# An antibody Fv against a PadR family regulator

The target was a PadR family transcriptional regulator from Euryarchaeota, possibly a single domain of it. The site spanned several helices and the loops beside them, including an arginine-bearing loop near its centre.

Target sequence: MRDHKHQGRGFLSFLILWMLRNDKMNGSEITDEMEKRKGRRFSPGTIYPVLKKLKDKGLIIDDEEKRYSLTEKGKKELIIRIDNFFKSFHDLEEMRKYRNDYEQ

Starting Fv: VH: QVQLVQSGAEVKKPGASVKVSCKASGYTFTGLLINWMRQAPGQGLEWMGWILTDDGETTYADKFQGRVTFTLDTSISTAYMELSRLRSDDTAVYYCARLLEGYIEIGSEKDIWGQGTLVTVSS VL: DVVMTQSPLSLPVTLGQPASISCRSSQSLLFDKKDNYLHWYLQKPGQSPQLLIYLASNRFSGVPDRFSGSGSGTDFTLKISRVEAEDVGVYYCMQAYAAPFTFGQGTKLEIK

The two are predicted to dock like this:
């Protein structure tokens, strides 16, 4: 990886927006899903600052039961992040083929 | 073994900046939280913030907001902490650490501290 | 911010005797009715802190079984069943429930 990162384009925040694409999730459900993807469970002291950042940007909202969901702005941001991902990785199929051919 | 090796001691004048490095060796730099703490002489530990090595997401304690910057060079598995506008009460040992953040399956619990970097701020 | 209060701050102990350190948080550290995000560290003289107990009651790898942690919510205790010379140092509780992560003031354990 390069030593510079695009601030505000964080992969953790991208994953959270993606998780919220279809349903509301509370902080506990988000930490459980993150554990499945990353192989480790992040503490509430780690996850909630990221959620607060996303909420302050207007990308997510919470309800009375502290379940998070995407706003319309959040859905648009998620689409932008998906587009940027595939722009960077436009040759994923070629990558899969290369890997599979190597194992032959 | 995973290790965090920090840069050497520094002596600075008030108003200067310091940049402390924290190099991870071993397996998994990516996907880790690197926390930064400090400890003034004879005092307790104070958390400064963290950086996620996967994407550079940062959280700074309010006390340091505006003076501290965490950065990464993932090509050499190194995190950096830069503290600006130094004052004499910034004299401390600065630590980077991979703190335990929860459950990791099958013998993967990690809590690893760097050896500490003494930063002395004096005229 | 979550305030962590340790007692005692100084703990002289006779070799072979038990020791007990209390840690109290200004808010509950229990998350999801499952885990308390409270950790115990030992900082031996001249060394970096090292983890002893995580999530209130779990001994970290390589920590002797004479160390144990208990408590839930806001009140936590670290116990050493028989103090040995290598146990000298400063003990800290730390909460990882909410940023900023915060430490207790430390308890200096000494052999008297």
């Amino acid at each position: 990886m390069r030593d510079h990162k695009h601030q505000g384009r964080g992969f953790l925040s991208f994953l959270i927006l993606w998780m919220l694409r279809n349903d509301k999730m509370n902080g506990s459900e988000i930490t459980d899903e993150m554990e499945k993807r990353k192989g480790r469970r992040f503490s509430p002291g780690t996850i909630y600052p990221v959620l607060k950042k996303l909420k302050d940007k207007g990308l997510i909202i919470d309800d009375e039961e502290k379940r998070y969901s995407l706003t319309e702005k959040g859905k648009k941001e998620l689409i932008i992040r998906i587009d940027n991902f595939f722009k960077s990785f436009h040759d994923l199929e070629e990558m899969r083929k290369y890997r599979n051919d190597y194992e032959q | 073994q995973v290790q965090l090796v920090q840069s050497g001691a520094e002596v600075k004048k008030p108003g200067a900046s310091v940049k402390v490095s924290c190099k991870a060796s071993g397996y998994t730099f990516t996907g880790l939280l690197i926390n930064w703490m400090r400890q003034a002489p004879g005092q307790g530990l104070e958390w400064m913030g963290w950086i996620l090595t996967d994407d550079g997401e940062t959280t700074y304690a309010d006390k340091f907001q505006g003076r501290v910057t965490f950065t990464l060079d993932t090509s050499i598995s190194t995190a950096y902490m830069e503290l600006s506008r130094l004052r004499s009460d910034d004299t401390a040992v600065y630590y980077c650490a991979r703190l335990l953040e929860g459950y990791i399956e099958i013998g993967s619990e990690k809590d690893i501290w760097g050896q500490g970097t003494l930063v002395t701020v004096s005229s | 911010d979550v305030v962590m209060t340790q007692s005692p701050l100084s703990l002289p102990v006779t070799l072979g005797q038990p020791a007990s350190i209390s840690c109290r948080s200004s808010q509950s550290l229990l998350f999801d009715k499952k885990d308390n995000y409270l950790h115990w560290y030992l900082q031996k003289p001249g060394q970096s802190p090292q983890l002893l107990i995580y999530l209130a009651s779990n001994r970290f790898s390589g920590v002797p079984d004479r160390f144990s942690g208990s408590g839930s919510g806001t009140d936590f205790t670290l116990k050493i069943s028989r103090v040995e010379a290598e146990d000298v140092g400063v003990y800290y509780c730390m909460q990882a429930y909410a940023a900023p992560f915060t430490f207790g003031q430390g308890t200096k354990l000494e052999i008297k």

Every structure and binding effect here was predicted by computer, not measured. Binder residues carry HC (heavy chain) or LC (light chain), and all others belong to the target. Numbering is sequential along each chain. Each trial was compared with the reference, the best design up to that point.

## The central loop and the adjoining helix

Trial 1 changed HC leucine 33, which rested against Thr46, to methionine. The ranking hardly moved, and the starting design remained the reference. Methionine also reached Thr46, suggesting that either nonpolar side chain could cover it.

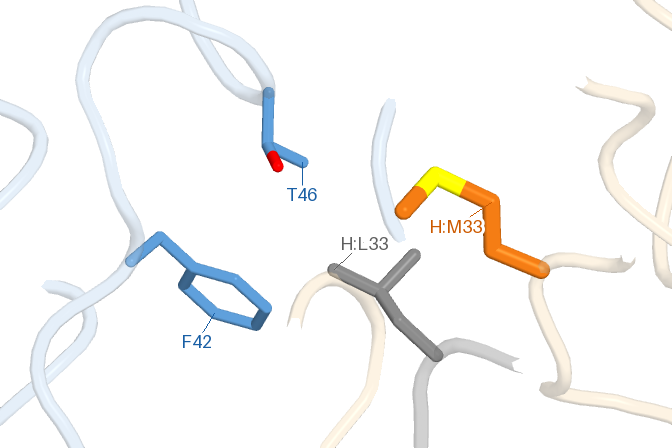
HC leucine 33 (gray) to methionine (orange), with target Phe42 and Thr46 in blue. Each close-up shows one of several predicted models, with close polar atoms joined by dashes; a bond that most other predictions lack is treated as absent in the text.

In trial 2, HC tyrosine 103, which lay against Arg41 and shared a backbone hydrogen bond with it, became serine. This ranked about level and was not kept. Serine only grazed Arg41, so the ring appeared dispensable.

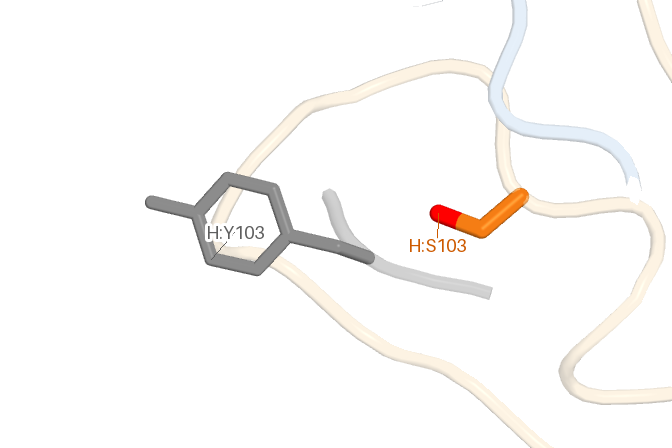
HC tyrosine 103 to serine, with the old binder laid onto the new pose.

Next door, HC isoleucine 104 leaned on Arg40, and trial 3 made it leucine. With no real change in rank, the reference stood. Leucine merely brushed Gly39 and Arg40, implying that the original contact contributed little.

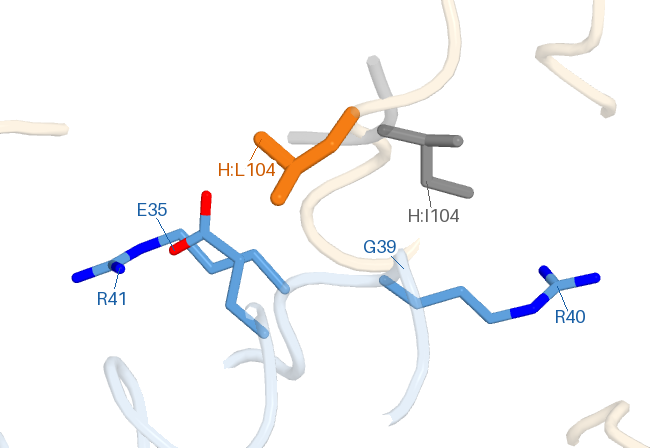
HC isoleucine 104 to leucine, near target Glu35, Gly39, Arg40 and Arg41.

Trial 4 took LC alanine 96, whose backbone hydrogen-bonded to Ser43, to leucine. The design ranked better and became the reference. Leucine kept that bond, settled against Ser43 and added a backbone hydrogen bond with Gly45, while LC Tyr37 gained one to Arg41. The larger side chain probably filled spare room and seated CDR-L3 more snugly.

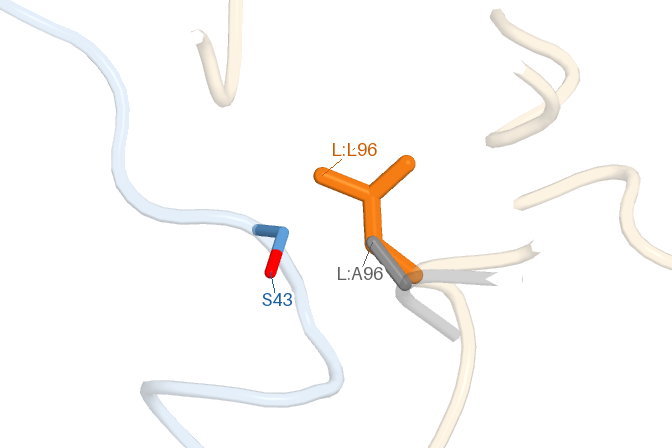
LC alanine 96 to leucine, beside target Ser43.

## The flanks at CDR-L1 and CDR-H2

LC lysine 34 formed a salt bridge with target Asp32 in this reference, and trial 5 changed it to valine. It ranked worse, so lysine stayed. Valine made no lasting contact, presumably lacking both the reach and the charge to engage the aspartate.

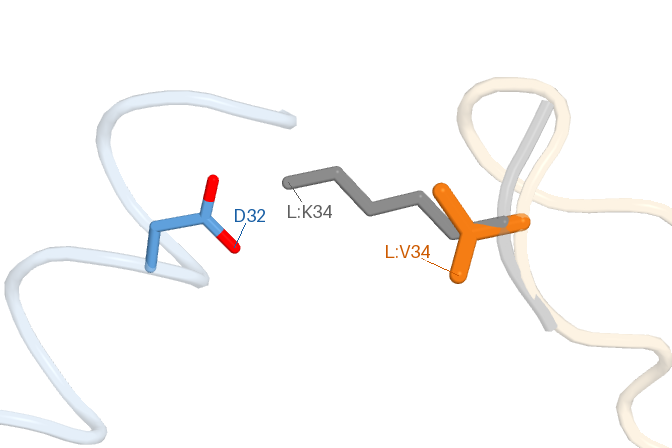
LC lysine 34 to valine, with target Asp32.

Trial 6 combined HC aspartate 55 to leucine with LC phenylalanine 31 to leucine. The aspartate had touched Gly10, and the ring had spanned Ser28, Thr31, Pro44 and Tyr48. The pair ranked far worse and was dropped. The Fv could not be placed reliably, leaving no contacts from which to assign blame.

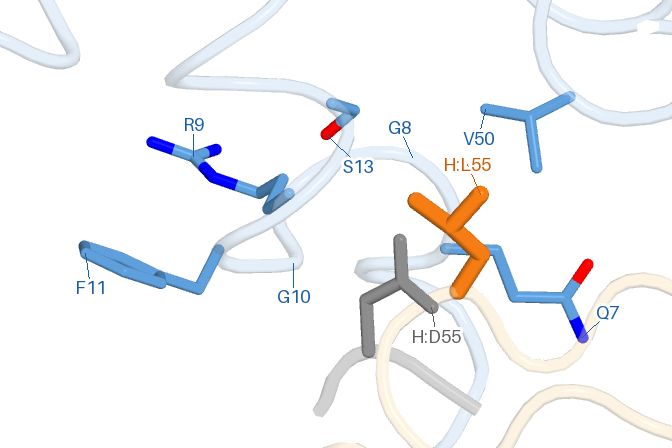
HC aspartate 55 to leucine, near target Arg9, Gly10, Phe11 and Ser13.

Trial 7 made only LC phenylalanine 31 to leucine, removing the same ring. This time the rank was essentially unchanged, and phenylalanine was retained. Leucine touched just Pro44, so the wider coverage seemed unnecessary. The preceding loss therefore pointed to HC Leu55, or to the combination.

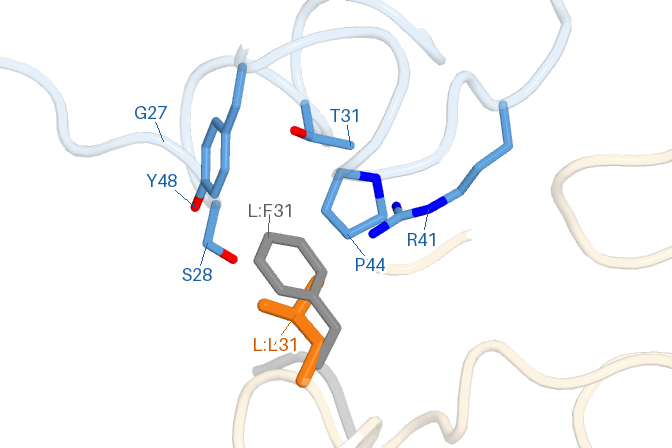
LC phenylalanine 31 to leucine, with target Ser28, Thr31, Pro44 and Tyr48.

## Along the stretch from Lys38 to Gly45

In trial 8, LC tyrosine 97, bonded backbone to backbone with Gly45, became asparagine. A better ranking made this the new reference. The same hydrogen bond persisted, and the contacts did not explain the gain. The ring had lost its Pro44 contact when LC Leu96 arrived, so it may have become surplus bulk.

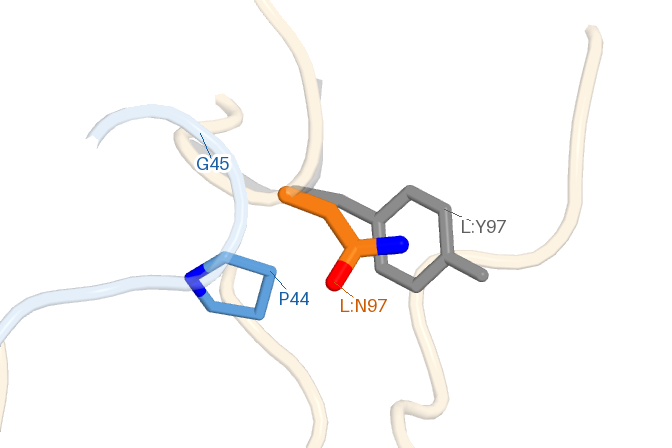
LC tyrosine 97 to asparagine, beside target Pro44 and Gly45.

Trial 9 paired HC glutamate 109 to alanine with LC leucine 96 to lysine. The glutamate had been salt-bridged to Arg40, and the leucine had covered Ser43. The result ranked far worse and was discarded. Alanine lost hold of the target, while lysine kept the backbone bonds but not the packing against Ser43. Losing the Arg40 contact, bringing positive charge near an already basic loop, or both could have been responsible.

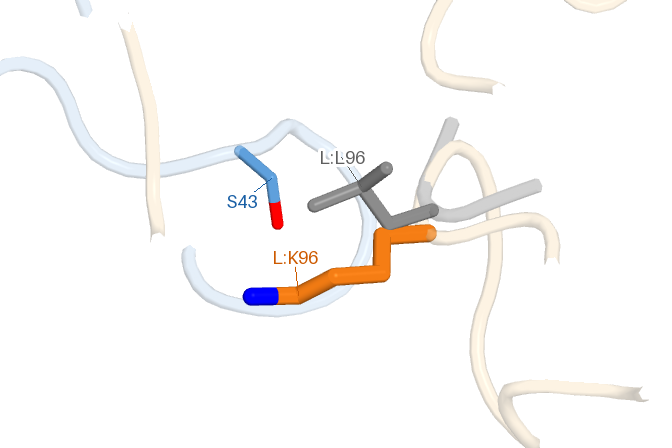
LC leucine 96 to lysine, with target Ser43.

Trial 10 changed HC glycine 31, which only skimmed Arg40, to serine, and HC glutamate 109, a salt-bridge partner of that arginine, to tyrosine. The design ranked alongside the reference without displacing it. Serine hydrogen-bonded to Lys38, and tyrosine lay against Arg40. That salt bridge thus seemed replaceable, at least with packing preserved and the serine present.

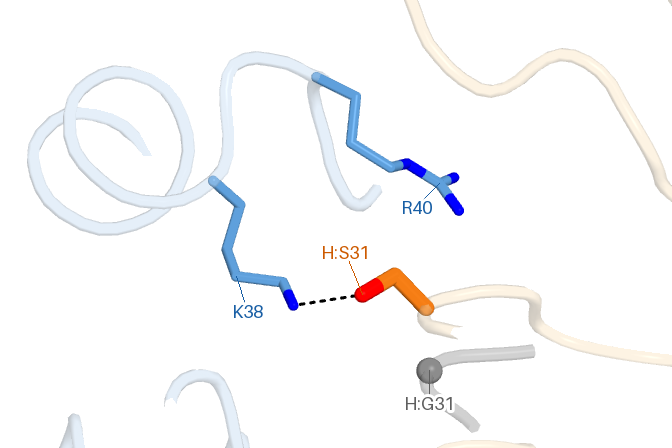
HC glycine 31 to serine, near target Lys38 and Arg40.

Trial 11 brought HC isoleucine 106 to tryptophan and LC tyrosine 37 to tryptophan. The isoleucine had no regular partner, whereas the tyrosine hydrogen-bonded to Arg41 and touched Ser43 and Pro44. Together they ranked worse, and neither was kept. The pose shifted, with HC Trp106 still unengaged and LC Trp37 meeting Phe42, Ser43 and Pro44 but losing the Arg41 bond. LC Leu96 also lost its packing against Ser43. Added bulk may have unseated the loop, though neither replacement was tested alone.

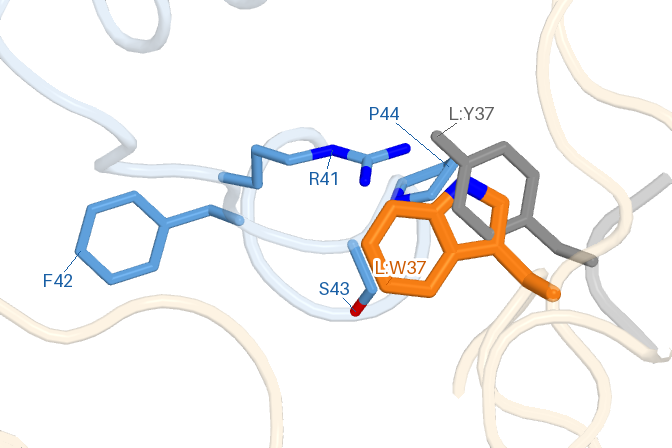
LC tyrosine 37 to tryptophan, with target Arg41, Phe42, Ser43 and Pro44.

## The heavy-chain face

Trial 12 turned HC glycine 31, at the fringe of Arg40, to aspartate. It made no appreciable difference to the rank, and glycine remained. Aspartate formed a salt bridge with Lys38, but, as with serine, the new interaction perhaps only repaid the cost of shedding water.

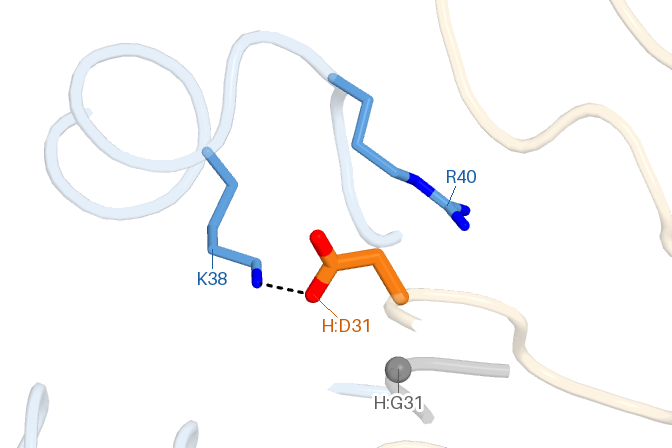
HC glycine 31 to aspartate, near target Lys38 and Arg40.

Trial 13 joined HC aspartate 55 to tyrosine with HC isoleucine 106 to threonine. The aspartate had sat against Gly10, and the isoleucine had no consistent contact. This ranked better, and both replacements entered the reference. Tyrosine met Phe11, while threonine stayed clear of the target. Aromatic packing, which leucine could not have supplied in the same way, was a plausible cause, but an indirect contribution from threonine could not be excluded.

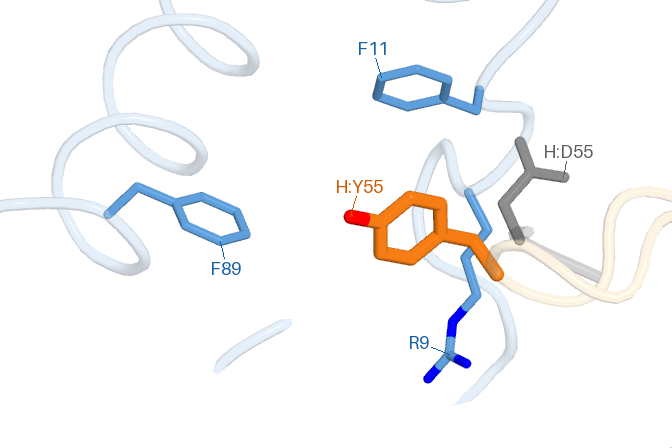
HC aspartate 55 to tyrosine, with target Arg9, Phe11 and Phe89 and the old binder laid onto the new pose.

HC leucine 32, with no stable partner on the target, became isoleucine in trial 14. The ranking held steady, as did the reference. Isoleucine came just within reach of Arg40, apparently too lightly to matter.

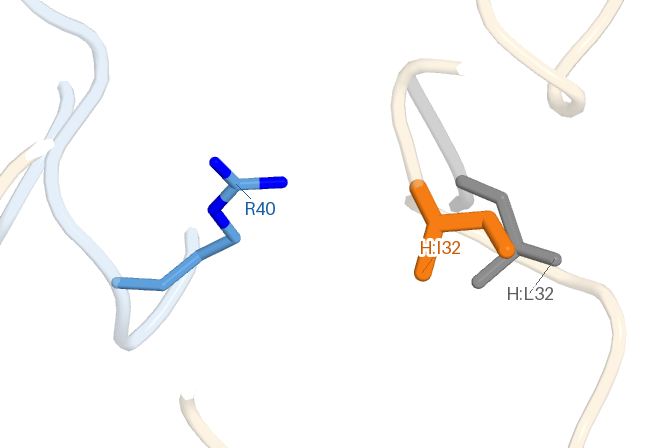
HC leucine 32 to isoleucine, near target Arg40.

Trial 15 changed HC leucine 33, by then nestled against both Phe42 and Thr46, to arginine. It ranked far worse and was set aside. Arginine hydrogen-bonded to Ser43 and Thr46, but the pose moved. Despite new contacts elsewhere, HC Trp50 left Val50, HC Leu52 left Leu12, and HC Asp54 lost its salt bridge with Lys38. A spot that accepted leucine or methionine probably could not house a long, charged side chain without rearranging.

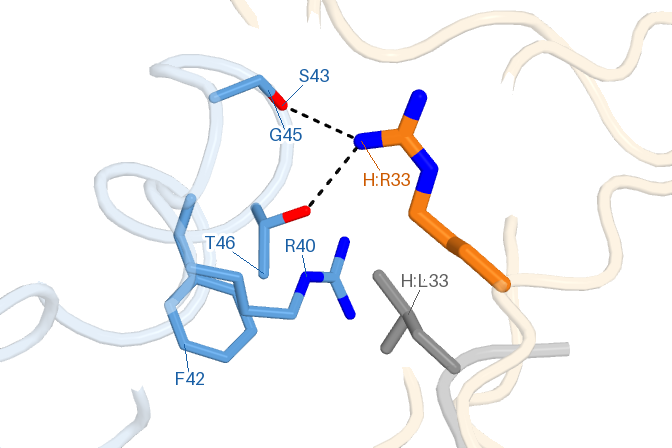
HC leucine 33 to arginine, with target Phe42, Ser43 and Thr46.

In trial 16, HC leucine 99, in marginal contact with Arg40, became isoleucine. Neither better nor worse to any real degree, it was not carried forward. Isoleucine had no persistent contact, suggesting that this position added little directly.

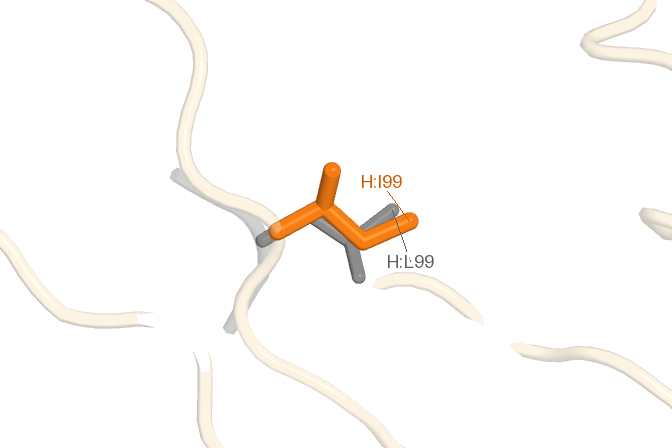
HC leucine 99 to isoleucine.

## The whole interface

The best design was that of trial 13, carrying HC Tyr55, HC Thr106, LC Leu96 and LC Asn97. It ranked far better than the start, and its interface was predicted with moderate confidence.

Final Fv: VH: QVQLVQSGAEVKKPGASVKVSCKASGYTFTGLLINWMRQAPGQGLEWMGWILTDYGETTYADKFQGRVTFTLDTSISTAYMELSRLRSDDTAVYYCARLLEGYIETGSEKDIWGQGTLVTVSS VL: DVVMTQSPLSLPVTLGQPASISCRSSQSLLFDKKDNYLHWYLQKPGQSPQLLIYLASNRFSGVPDRFSGSGSGTDFTLKISRVEAEDVGVYYCMQLNAAPFTFGQGTKLEIK

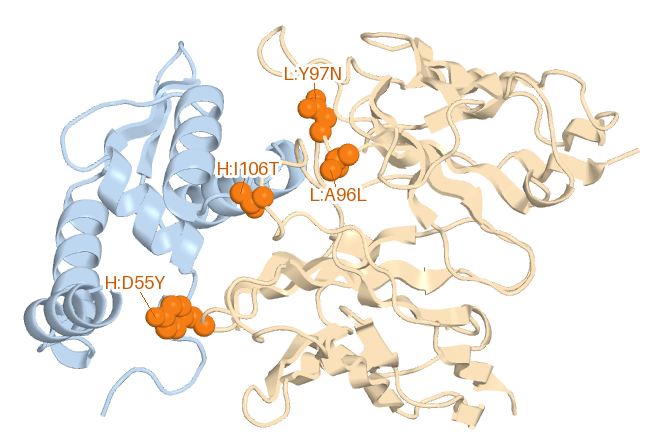
The final complex, with the target pale blue, the binder pale orange and side chains that differ from the start as orange spheres.

The predictions favored a close fit around the target stretch from Arg40 to Thr46. That meant leucine at LC 96 against Ser43, asparagine over tyrosine at LC 97, and backbone hydrogen bonds from both to Gly45. HC 33 suited a medium-sized nonpolar side chain. LC Tyr37 hydrogen-bonded to Arg41, and HC Glu101, never varied, engaged Arg40, Ser43 and Thr46.

On the flanks, the predictions preferred tyrosine at HC 55 beside Phe11, seen only together with threonine at HC 106. They also preferred lysine over valine at LC 34, although its bridge to target Asp32 came and went. HC Trp50 and HC Leu52 supplied nonpolar contacts and HC Asp54 paired with Lys38, but none was tested.

The clearest things to avoid were arginine at HC 33 and valine at LC 34. Also disfavored, though only as pairs, were HC Leu55 with LC Leu31, HC Ala109 with LC Lys96, and tryptophans at HC 106 and LC 37. Extra polar contacts from HC 31 to Lys38 brought no predicted gain in binding.